# A minibinder against the arginine-rich strands of a PqqD family protein

An arginine, one of several gathered on the exposed β-strands of a PqqD family protein from Streptomyces, marked the site addressed by this 81-residue minibinder. All structures and outcomes here were computed, not measured, with each change in binding reflecting a model's assessment of the interface.

Target sequence: MIRVQATSVAERRLDVRVRNVRGVIRIAVVTEAFDLSETAAFIWRRIDPTLTAADLGAQLAAEYDVPLDEAVADTVEILQEWAVHGAIEITEPS

Starting binder: SPFEIVLEYYKDGEVDIILNLKGKKFILYVPGKEYLPIALKNLRKKLKKLVSEEEIEKVIEEIIERFDKVIKEAEEEELLQ

Structure prediction before any mutation:
Amino acid sequence: MIRVQATSVAERRLDVRVRNVRGVIRIAVVTEAFDLSETAAFIWRRIDPTLTAADLGAQLAAEYDVPLDEAVADTVEILQEWAVHGAIEITEPS
Amino acid sequence: SPFEIVLEYYKDGEVDIILNLKGKKFILYVPGKEYLPIALKNLRKKLKKLVSEEEIEKVIEEIIERFDKVIKEAEEEELLQ
Repeated sequence: MIRVQATSVAERRLDVRVRNVRGVIRIAVVTEAFDLSETAAFIWRRIDPTLTAADLGAQLAAEYDVPLDEAVADTVEILQEWAVHGAIEITEPS
Repeated sequence: SPFEIVLEYYKDGEVDIILNLKGKKFILYVPGKEYLPIALKNLRKKLKKLVSEEEIEKVIEEIIERFDKVIKEAEEEELLQ
């Protein structure tokens, strides 16, 4: 079981298909797709191997002027869903 | 309860299948027709938590029927060229 934490680092998998469907980002892994909410799309676009979930959450908090702890928790939840569906790979720094 | 199905055909036999049922949205990604059985198996597991087996059968049957029609129409368009 993959468990995403604030210290986790995400990387989008190469076999994920990404489409813009009338302004909505749709990501797809065989055999399931997901339309991303605005905040999920914000996170997806900024996934980077140098950024932890906490780093991404901090960017989300700054962009939407919401509490940091809530933004980090939301980011972890989004990444957890994507990891479970095979859209991203998760690594943990020691 | 009523459900709504929309199929979106893309190049090279790739189809997105959008199901709206009980206020929930499910999107199946079928990159080639050989993947439809697996996509439906996974959908069935999710629907068992929401609706009766009878309603699941109706949804699955309609998806299959509409998928076959979309693929047939796309193949016929290629032959007309």

That arginine was the target's Arg26, and it lay near the binder's Glu8, Asp16, Lys25 and Ile27. The binder's third strand paired with the target through backbone hydrogen bonds, from binder Ile27 to target Ala33 and from binder Tyr29 to target Thr31. The binder's first two strands supplied acids to the arginines, while its first helix lay against the target's Val30, Thr31 and Glu32. Each candidate was made from the best design so far and compared with it.

## The binder's sheet and the target's arginines

The first candidate changed Glu8 to Pro, Glu14 to Asp, Ile27 to Leu and Tyr35 to Phe, and was predicted to bind far worse. Binder Glu8 had formed salt bridges with target Arg22 and Arg26, and Glu14 with target Arg19. Binder Ile27 had rested on target Arg26 and Ala33, and Tyr35 on target Val30. The model could not place the variant with confidence. Proline, which has neither a charge nor a backbone NH, was a plausible cause in a strand, but no change was isolated. The starting design stayed.

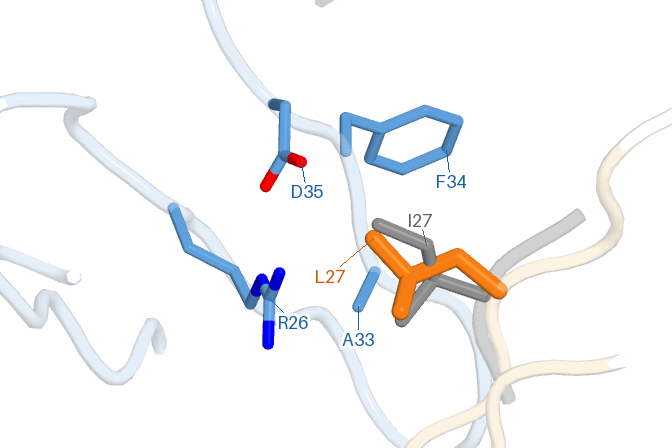
Binder Ile27 to Leu beside target Arg26, Ala33, Phe34 and Asp35, with the old side chain gray, the new one orange and target residues blue. Dashes in these pictures mark polar contacts in a single prediction; the text goes by what most predictions agree on, which may be fewer bonds.

Changing Ile18 to Val and Asp68 to Glu rendered the binder more potent in the prediction. Position 18, in the second strand, only grazed target Arg26 with either side chain, and position 68, in the second helix, had no lasting contact. New salt bridges appeared elsewhere, from binder Asp12 to target Arg19 and from binder Glu14 to target Arg17. A small shift of the sheet may have allowed them. Both changes were carried forward.

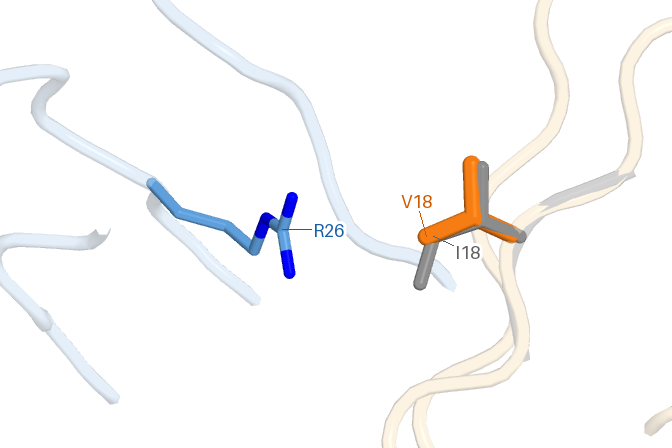
Binder Ile18 to Val near target Arg26.

With Ile27 changed to Val, the binder's predicted hold loosened. In the best design so far, this isoleucine lay against target Arg26, Ala33, Phe34 and Asp35. Valine kept the backbone hydrogen bond but no longer reached Phe34 or Asp35. Binder Asp16 replaced Asp12 at target Arg19, and binder Tyr29 left target Arg17. Since valine suits strands well, its shorter reach was the likelier problem, and isoleucine stayed.

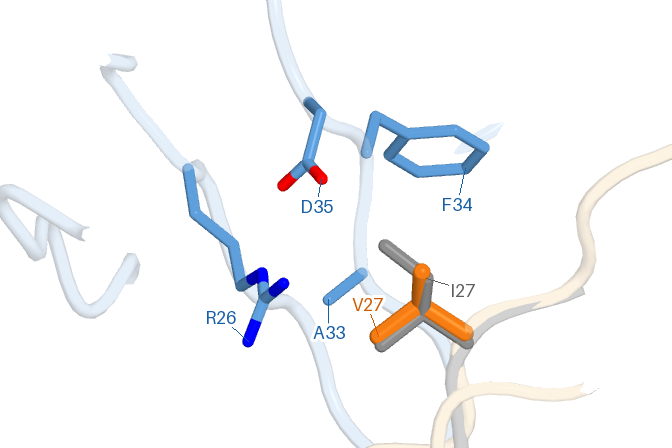
Binder Ile27 to Val beside target Arg26, Ala33, Phe34 and Asp35.

The candidate changing Glu14 to Met showed a loss in computed affinity. The glutamate, on the second strand, had bridged target Arg17 and Arg19. Methionine could only lean against Arg17, and binder Asp12 also lost its link to Arg19. These arginines apparently gained more from a countercharge than from a flexible nonpolar neighbour. The change was dropped.

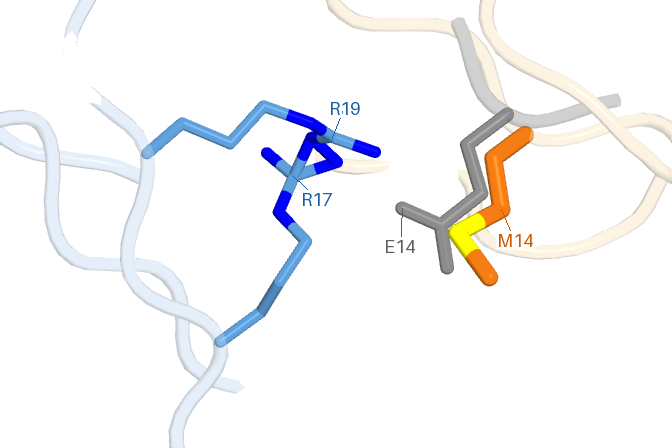
Binder Glu14 to Met beside target Arg17 and Arg19.

With Glu8 to Arg, Leu28 to Lys, Tyr35 to Leu and Lys46 to Arg, the modelled bond was much weaker than in the best design so far. The binder's new Arg8 gave up the salt bridges to target Arg22 and Arg26 and merely brushed target Val21. Binder Leu35 had little of the tyrosine's contact with target Val30, and binder Tyr29 lost its packing on target Thr31 and Glu32. Binder Lys28 gained a salt bridge to that glutamate and Arg46 preserved one, without rescuing the set. Charge reversal beside the arginines was a likely contributor, and nothing was kept.

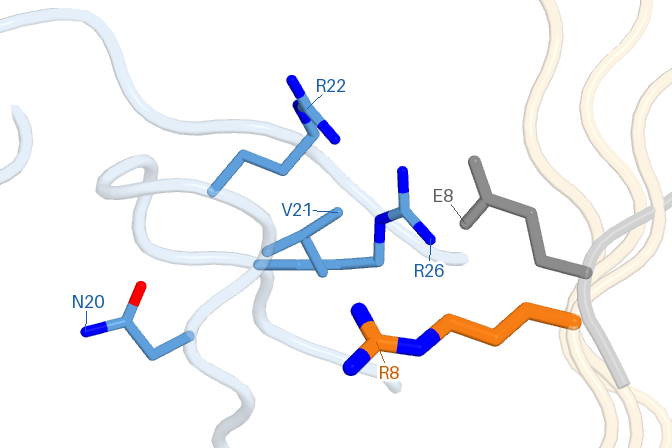
Binder Glu8 to Arg with target Asn20, Val21, Arg22 and Arg26.

## The paired strand and its surroundings

Changing Ile27 to Tyr produced far looser predicted binding. The isoleucine's fit against target Arg26, Ala33, Phe34 and Asp35 gave way to a complex with no reliable arrangement. A large ring may have crowded the place where the backbones paired. Together with the valine result, this suggested a narrow size preference, and isoleucine remained.

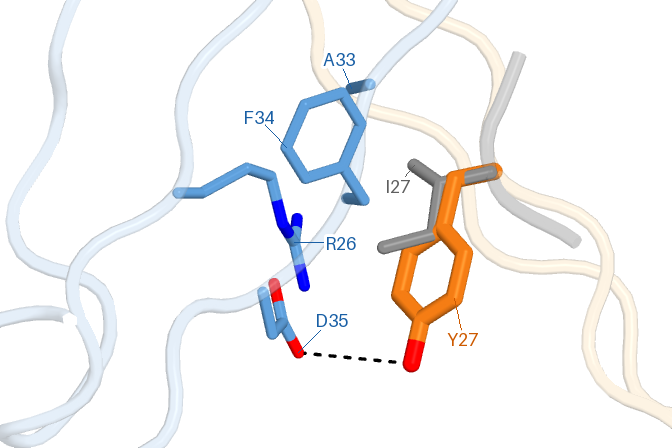
Binder Ile27 to Tyr beside target Arg26, Ala33, Phe34 and Asp35.

Given Glu8 to Tyr and Lys25 to Leu, the binder was expected to bind worse. Binder Tyr8 settled on target Val21 instead of pairing with Arg22 and Arg26. Binder Lys25, on the third strand, had sat near the like charge of target Arg26 but also bridged target Asp35, and leucine did neither. Any relief from repulsion seemed to be outweighed by the lost salt bridges. Neither change was retained.

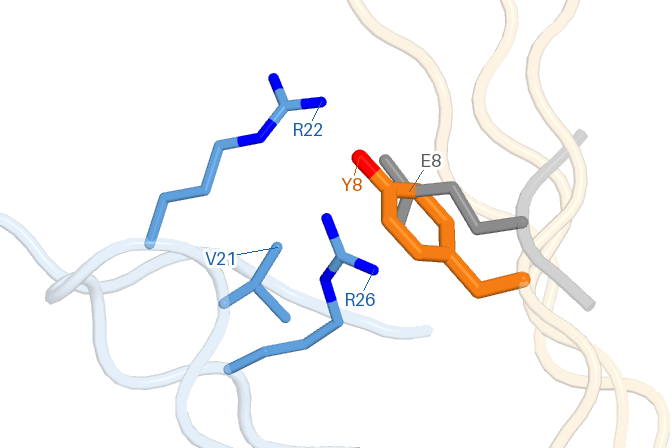
Binder Glu8 to Tyr with target Val21, Arg22 and Arg26.

Changing Tyr29 to Glu left the binder far less potent in the model. The tyrosine had spread across target Arg17 and the stretch from Ala28 to Glu32, while its backbone bonded to Thr31. With glutamate, the docking became uncertain. Although an acid might seem suited to Arg17, it probably could not replace the ring's broad surface, and it may have been repelled by target Glu32. Tyrosine stayed.

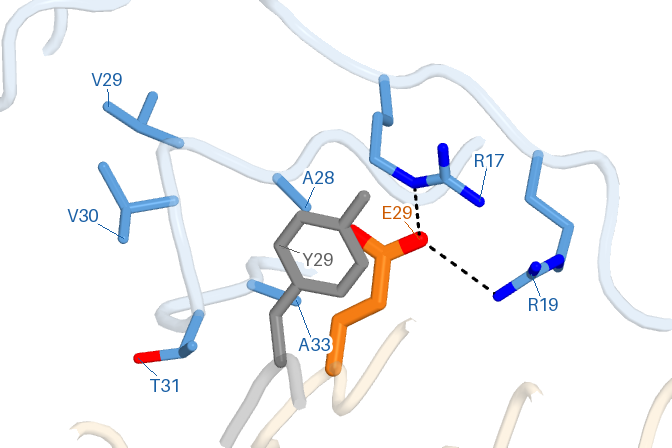
Binder Tyr29 to Glu with target Arg17, Arg19, Ala28, Val29, Val30, Thr31 and Ala33.

With Val18 to Ile, Gly32 to Ala, Ile60 to Leu and Arg66 to Gln, the predicted hold stayed about the same. Binder position 18 still only skimmed target Arg26. Position 32, in a loop, and positions 60 and 66, in the second helix, made no persistent contact before or after. That remoteness probably explained the tolerance, and the best design so far was unchanged.

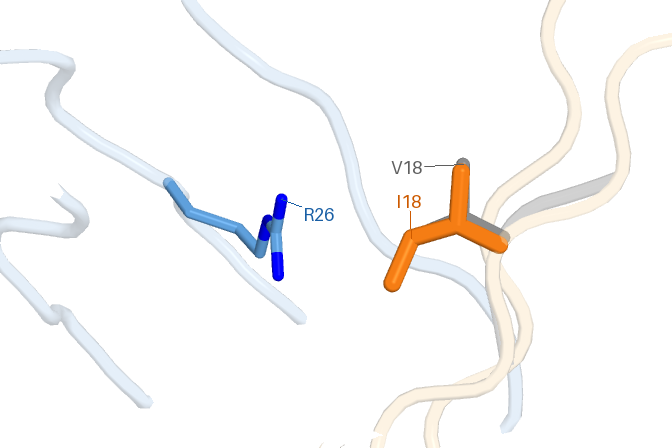
Binder Val18 to Ile near target Arg26.

The candidate combining Glu8 to Asp with Ile27 to Leu showed a drop in modelled affinity. The shorter acid kept target Arg26 but lost Arg22. Leucine preserved the backbone bond and the packing on target Arg26, Ala33 and Phe34, but lost Asp35, and binder Tyr29 slipped off target Thr31. Reach and branching seemed to matter even between similar side chains, although their effects could not be separated. Both changes were discarded.

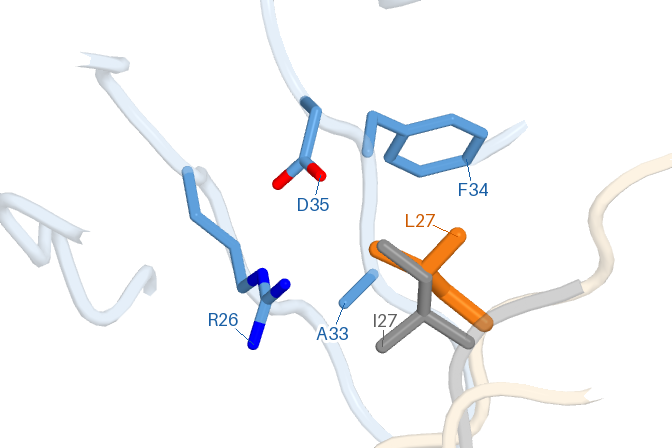
Binder Ile27 to Leu beside target Arg26, Ala33, Phe34 and Asp35.

With Val18 to Ile, Gly32 to Ala, Arg66 to Glu and Glu68 to Asp, the computed bond was about as strong as in the best design so far. Position 18 again just touched target Arg26, and the others stayed clear. This candidate undid both previously accepted changes without an evident cost, which cautioned against treating Val18 or Glu68 as essential. It was not adopted.

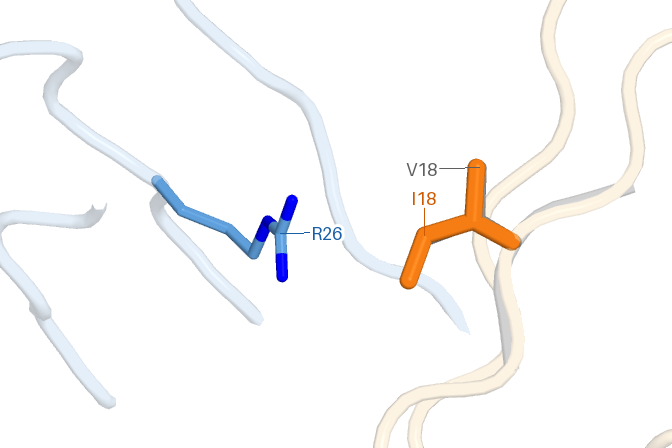
Binder Val18 to Ile near target Arg26.

## The face around target Arg17 and Arg19

Changing Glu8 to Lys, Tyr10 to Leu, Glu14 to Asp and Asn42 to Ile produced much looser binding in the prediction. Binder Tyr10, on the first strand, had lain on target Arg19, while Asn42, in the first helix, had grazed target Thr31. No dependable complex emerged to show new contacts. Losing the ring and putting a positive charge where Glu8 had met target Arg22 and Arg26 were both plausible liabilities. The set was dropped.

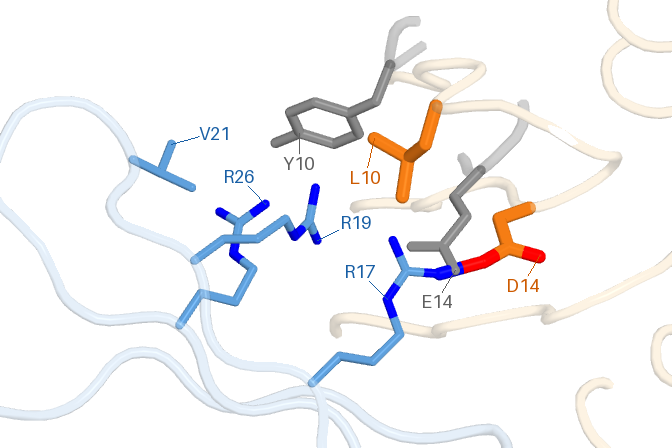
Binder Tyr10 to Leu and Glu14 to Asp with target Arg17, Arg19, Val21 and Arg26.

Given Glu14 to Gln, Asp16 to Tyr, Tyr29 to Ala and Asn42 to Lys, the binder was predicted to bind far worse. Binder Glu14 had paired with target Arg17 and Arg19, and Asp16 with target Arg17 and Arg26. The candidate removed those charges along with the ring at position 29, and its placement was unresolved. That missing ring was a reasonable suspect, given the earlier glutamate result, but no single change could be blamed. None was kept.

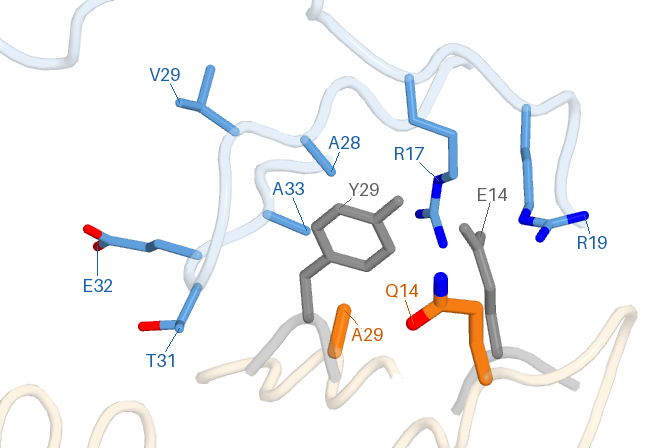
Binder Tyr29 to Ala and Glu14 to Gln, laid onto the earlier design's pose, with target Arg17, Arg19, Ala28, Val29, Thr31, Glu32 and Ala33.

Changing Glu14 to Asp, Asp16 to Phe, Gly32 to Lys and Lys69 to Glu made the binder more potent in the model. Binder Asp14 maintained the salt bridges to target Arg17 and Arg19. Binder Phe16, on the second strand, exchanged the aspartate's salt bridges for packing against target Arg19, Arg26, Ala28 and Ala33. Positions 32 and 69 stayed off the target, and binder Tyr29 lost its packing on target Thr31. Arginine offers an aliphatic stem and a flat charged head, both suitable partners for a ring, and the small alanines leave room. Phe16 was thus an attractive explanation, though never tested alone. All four changes were carried forward.

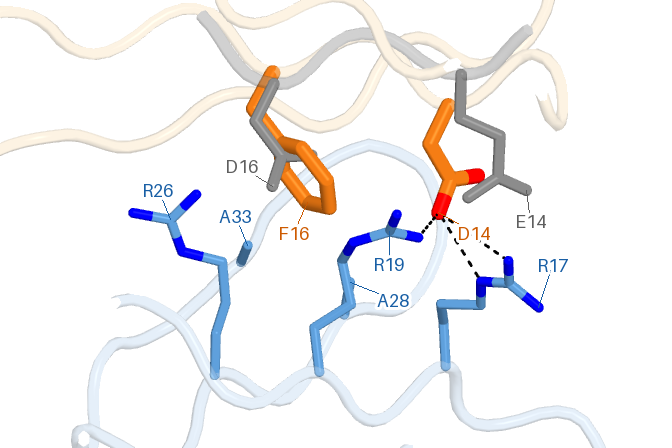
Binder Asp16 to Phe and Glu14 to Asp with target Arg17, Arg19, Arg26, Ala28 and Ala33.

## The first helix and the strand pairing

With Tyr35 changed to Lys, the predicted hold tightened. The tyrosine, in the binder's first helix, had rested on target Val30, whereas lysine only brushed Thr31. Binder Tyr29 regained its packing on target Thr31 while leaving Val29 and Val30, and binder Phe16 left target Ala28. The binder may have settled differently against this loop, but the contacts did not clearly explain the gain. Lys35 was carried forward.

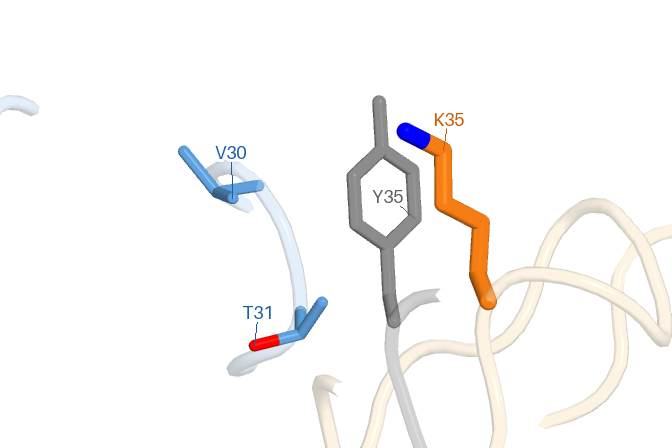
Binder Tyr35 to Lys beside target Val30 and Thr31.

The candidate changing Lys35 to Ala showed a loss in predicted affinity. Both side chains made only glancing contact with target Thr31, so the contacts offered no explanation. Mere absence of a ring seemed insufficient, and lysine's length or charge may have helped. Lysine stayed.

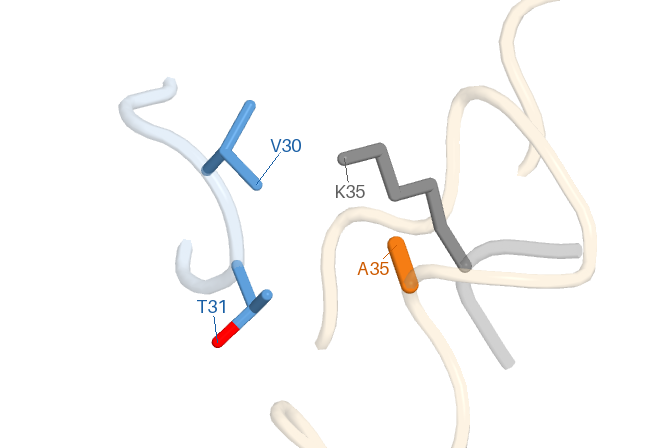
Binder Lys35 to Ala beside target Val30 and Thr31.

With Glu8 to Lys and Ile27 to Leu, the modelled bond was far weaker than in the best design so far. The original residues had bridged target Arg22 and Arg26 and packed along the paired strand, but the variant could not be docked with any certainty. Leucine had been less damaging alongside Asp8, albeit in an earlier design, which pointed toward repulsion between binder Lys8 and the arginines. Neither change was adopted.

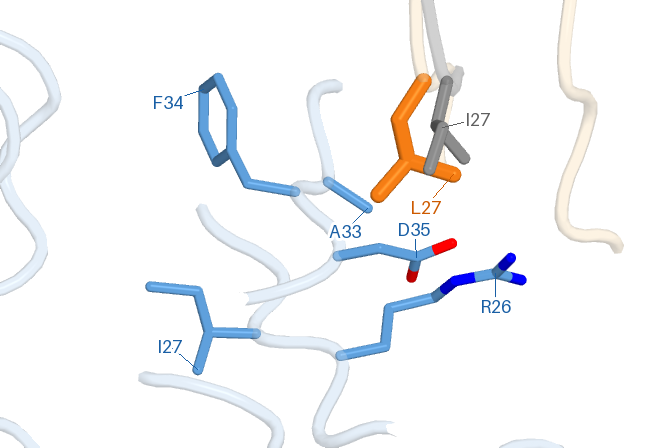
Binder Ile27 to Leu, laid onto the earlier design's pose, with target Arg26, Ile27, Ala33, Phe34 and Asp35.

Changing Tyr29 to Met and Ala39 to Lys produced far looser computed binding. Binder Tyr29 had covered target Arg17, Ala28, Thr31 and Glu32, and Ala39, in the first helix, had sat against target Thr31. The model found no convincing placement. Methionine may have been a poor substitute for the flat ring, and lysine may have crowded the threonine. Both were set aside.

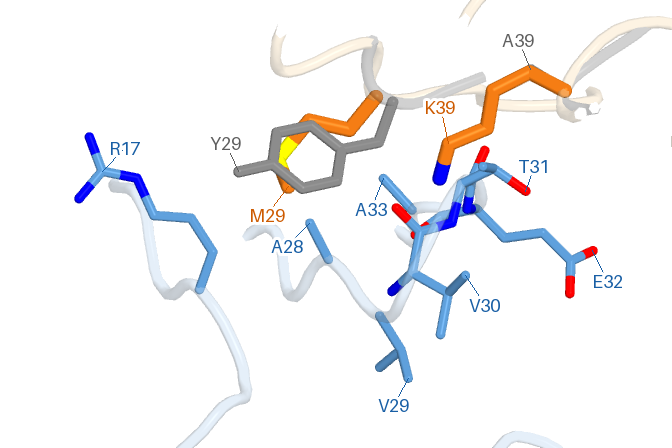
Binder Tyr29 to Met and Ala39 to Lys, laid onto the earlier design's pose, with target Arg17, Ala28, Val29, Val30, Thr31, Glu32 and Ala33.

## The complex as a whole

The best design overall was the candidate that introduced Lys35. It also carried Asp14, Phe16, Val18, Lys32, Glu68 and Glu69, and was predicted to bind far better than the starting binder, with a confidently modelled interface.

Final binder: SPFEIVLEYYKDGDVFIVLNLKGKKFILYVPKKEKLPIALKNLRKKLKKLVSEEEIEKVIEEIIERFEEVIKEAEEEELLQ

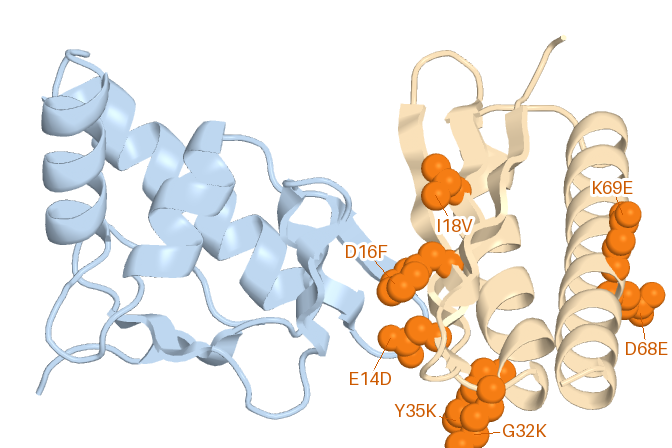
The whole final complex, with the target pale blue, the binder pale orange and side chains that differ from the start as orange spheres.

The predictions favored a binder strand paired with target Thr31 and Ala33, carrying isoleucine at position 27 and tyrosine at 29. Smaller or bulkier residues at 27 fared worse, as did every candidate lacking the ring at 29. Around the arginines, they favored a long acid at binder position 8 for target Arg22 and Arg26, and acids at 12 and 14 for target Arg17 and Arg19. Aromatics at 10 and 16 packed against this face, though neither was varied alone.

At the margins, the favored design kept binder Lys25 opposite target Asp35, binder Asn42 and Lys46 at target Glu32, and binder Ile38 and Ala39 against target Thr31. Lysine was preferred to tyrosine or alanine at binder position 35. The clearest things to avoid, in these predictions, were a positive charge at position 8, loss of the acid at 14, and any disturbance of Ile27 or Tyr29.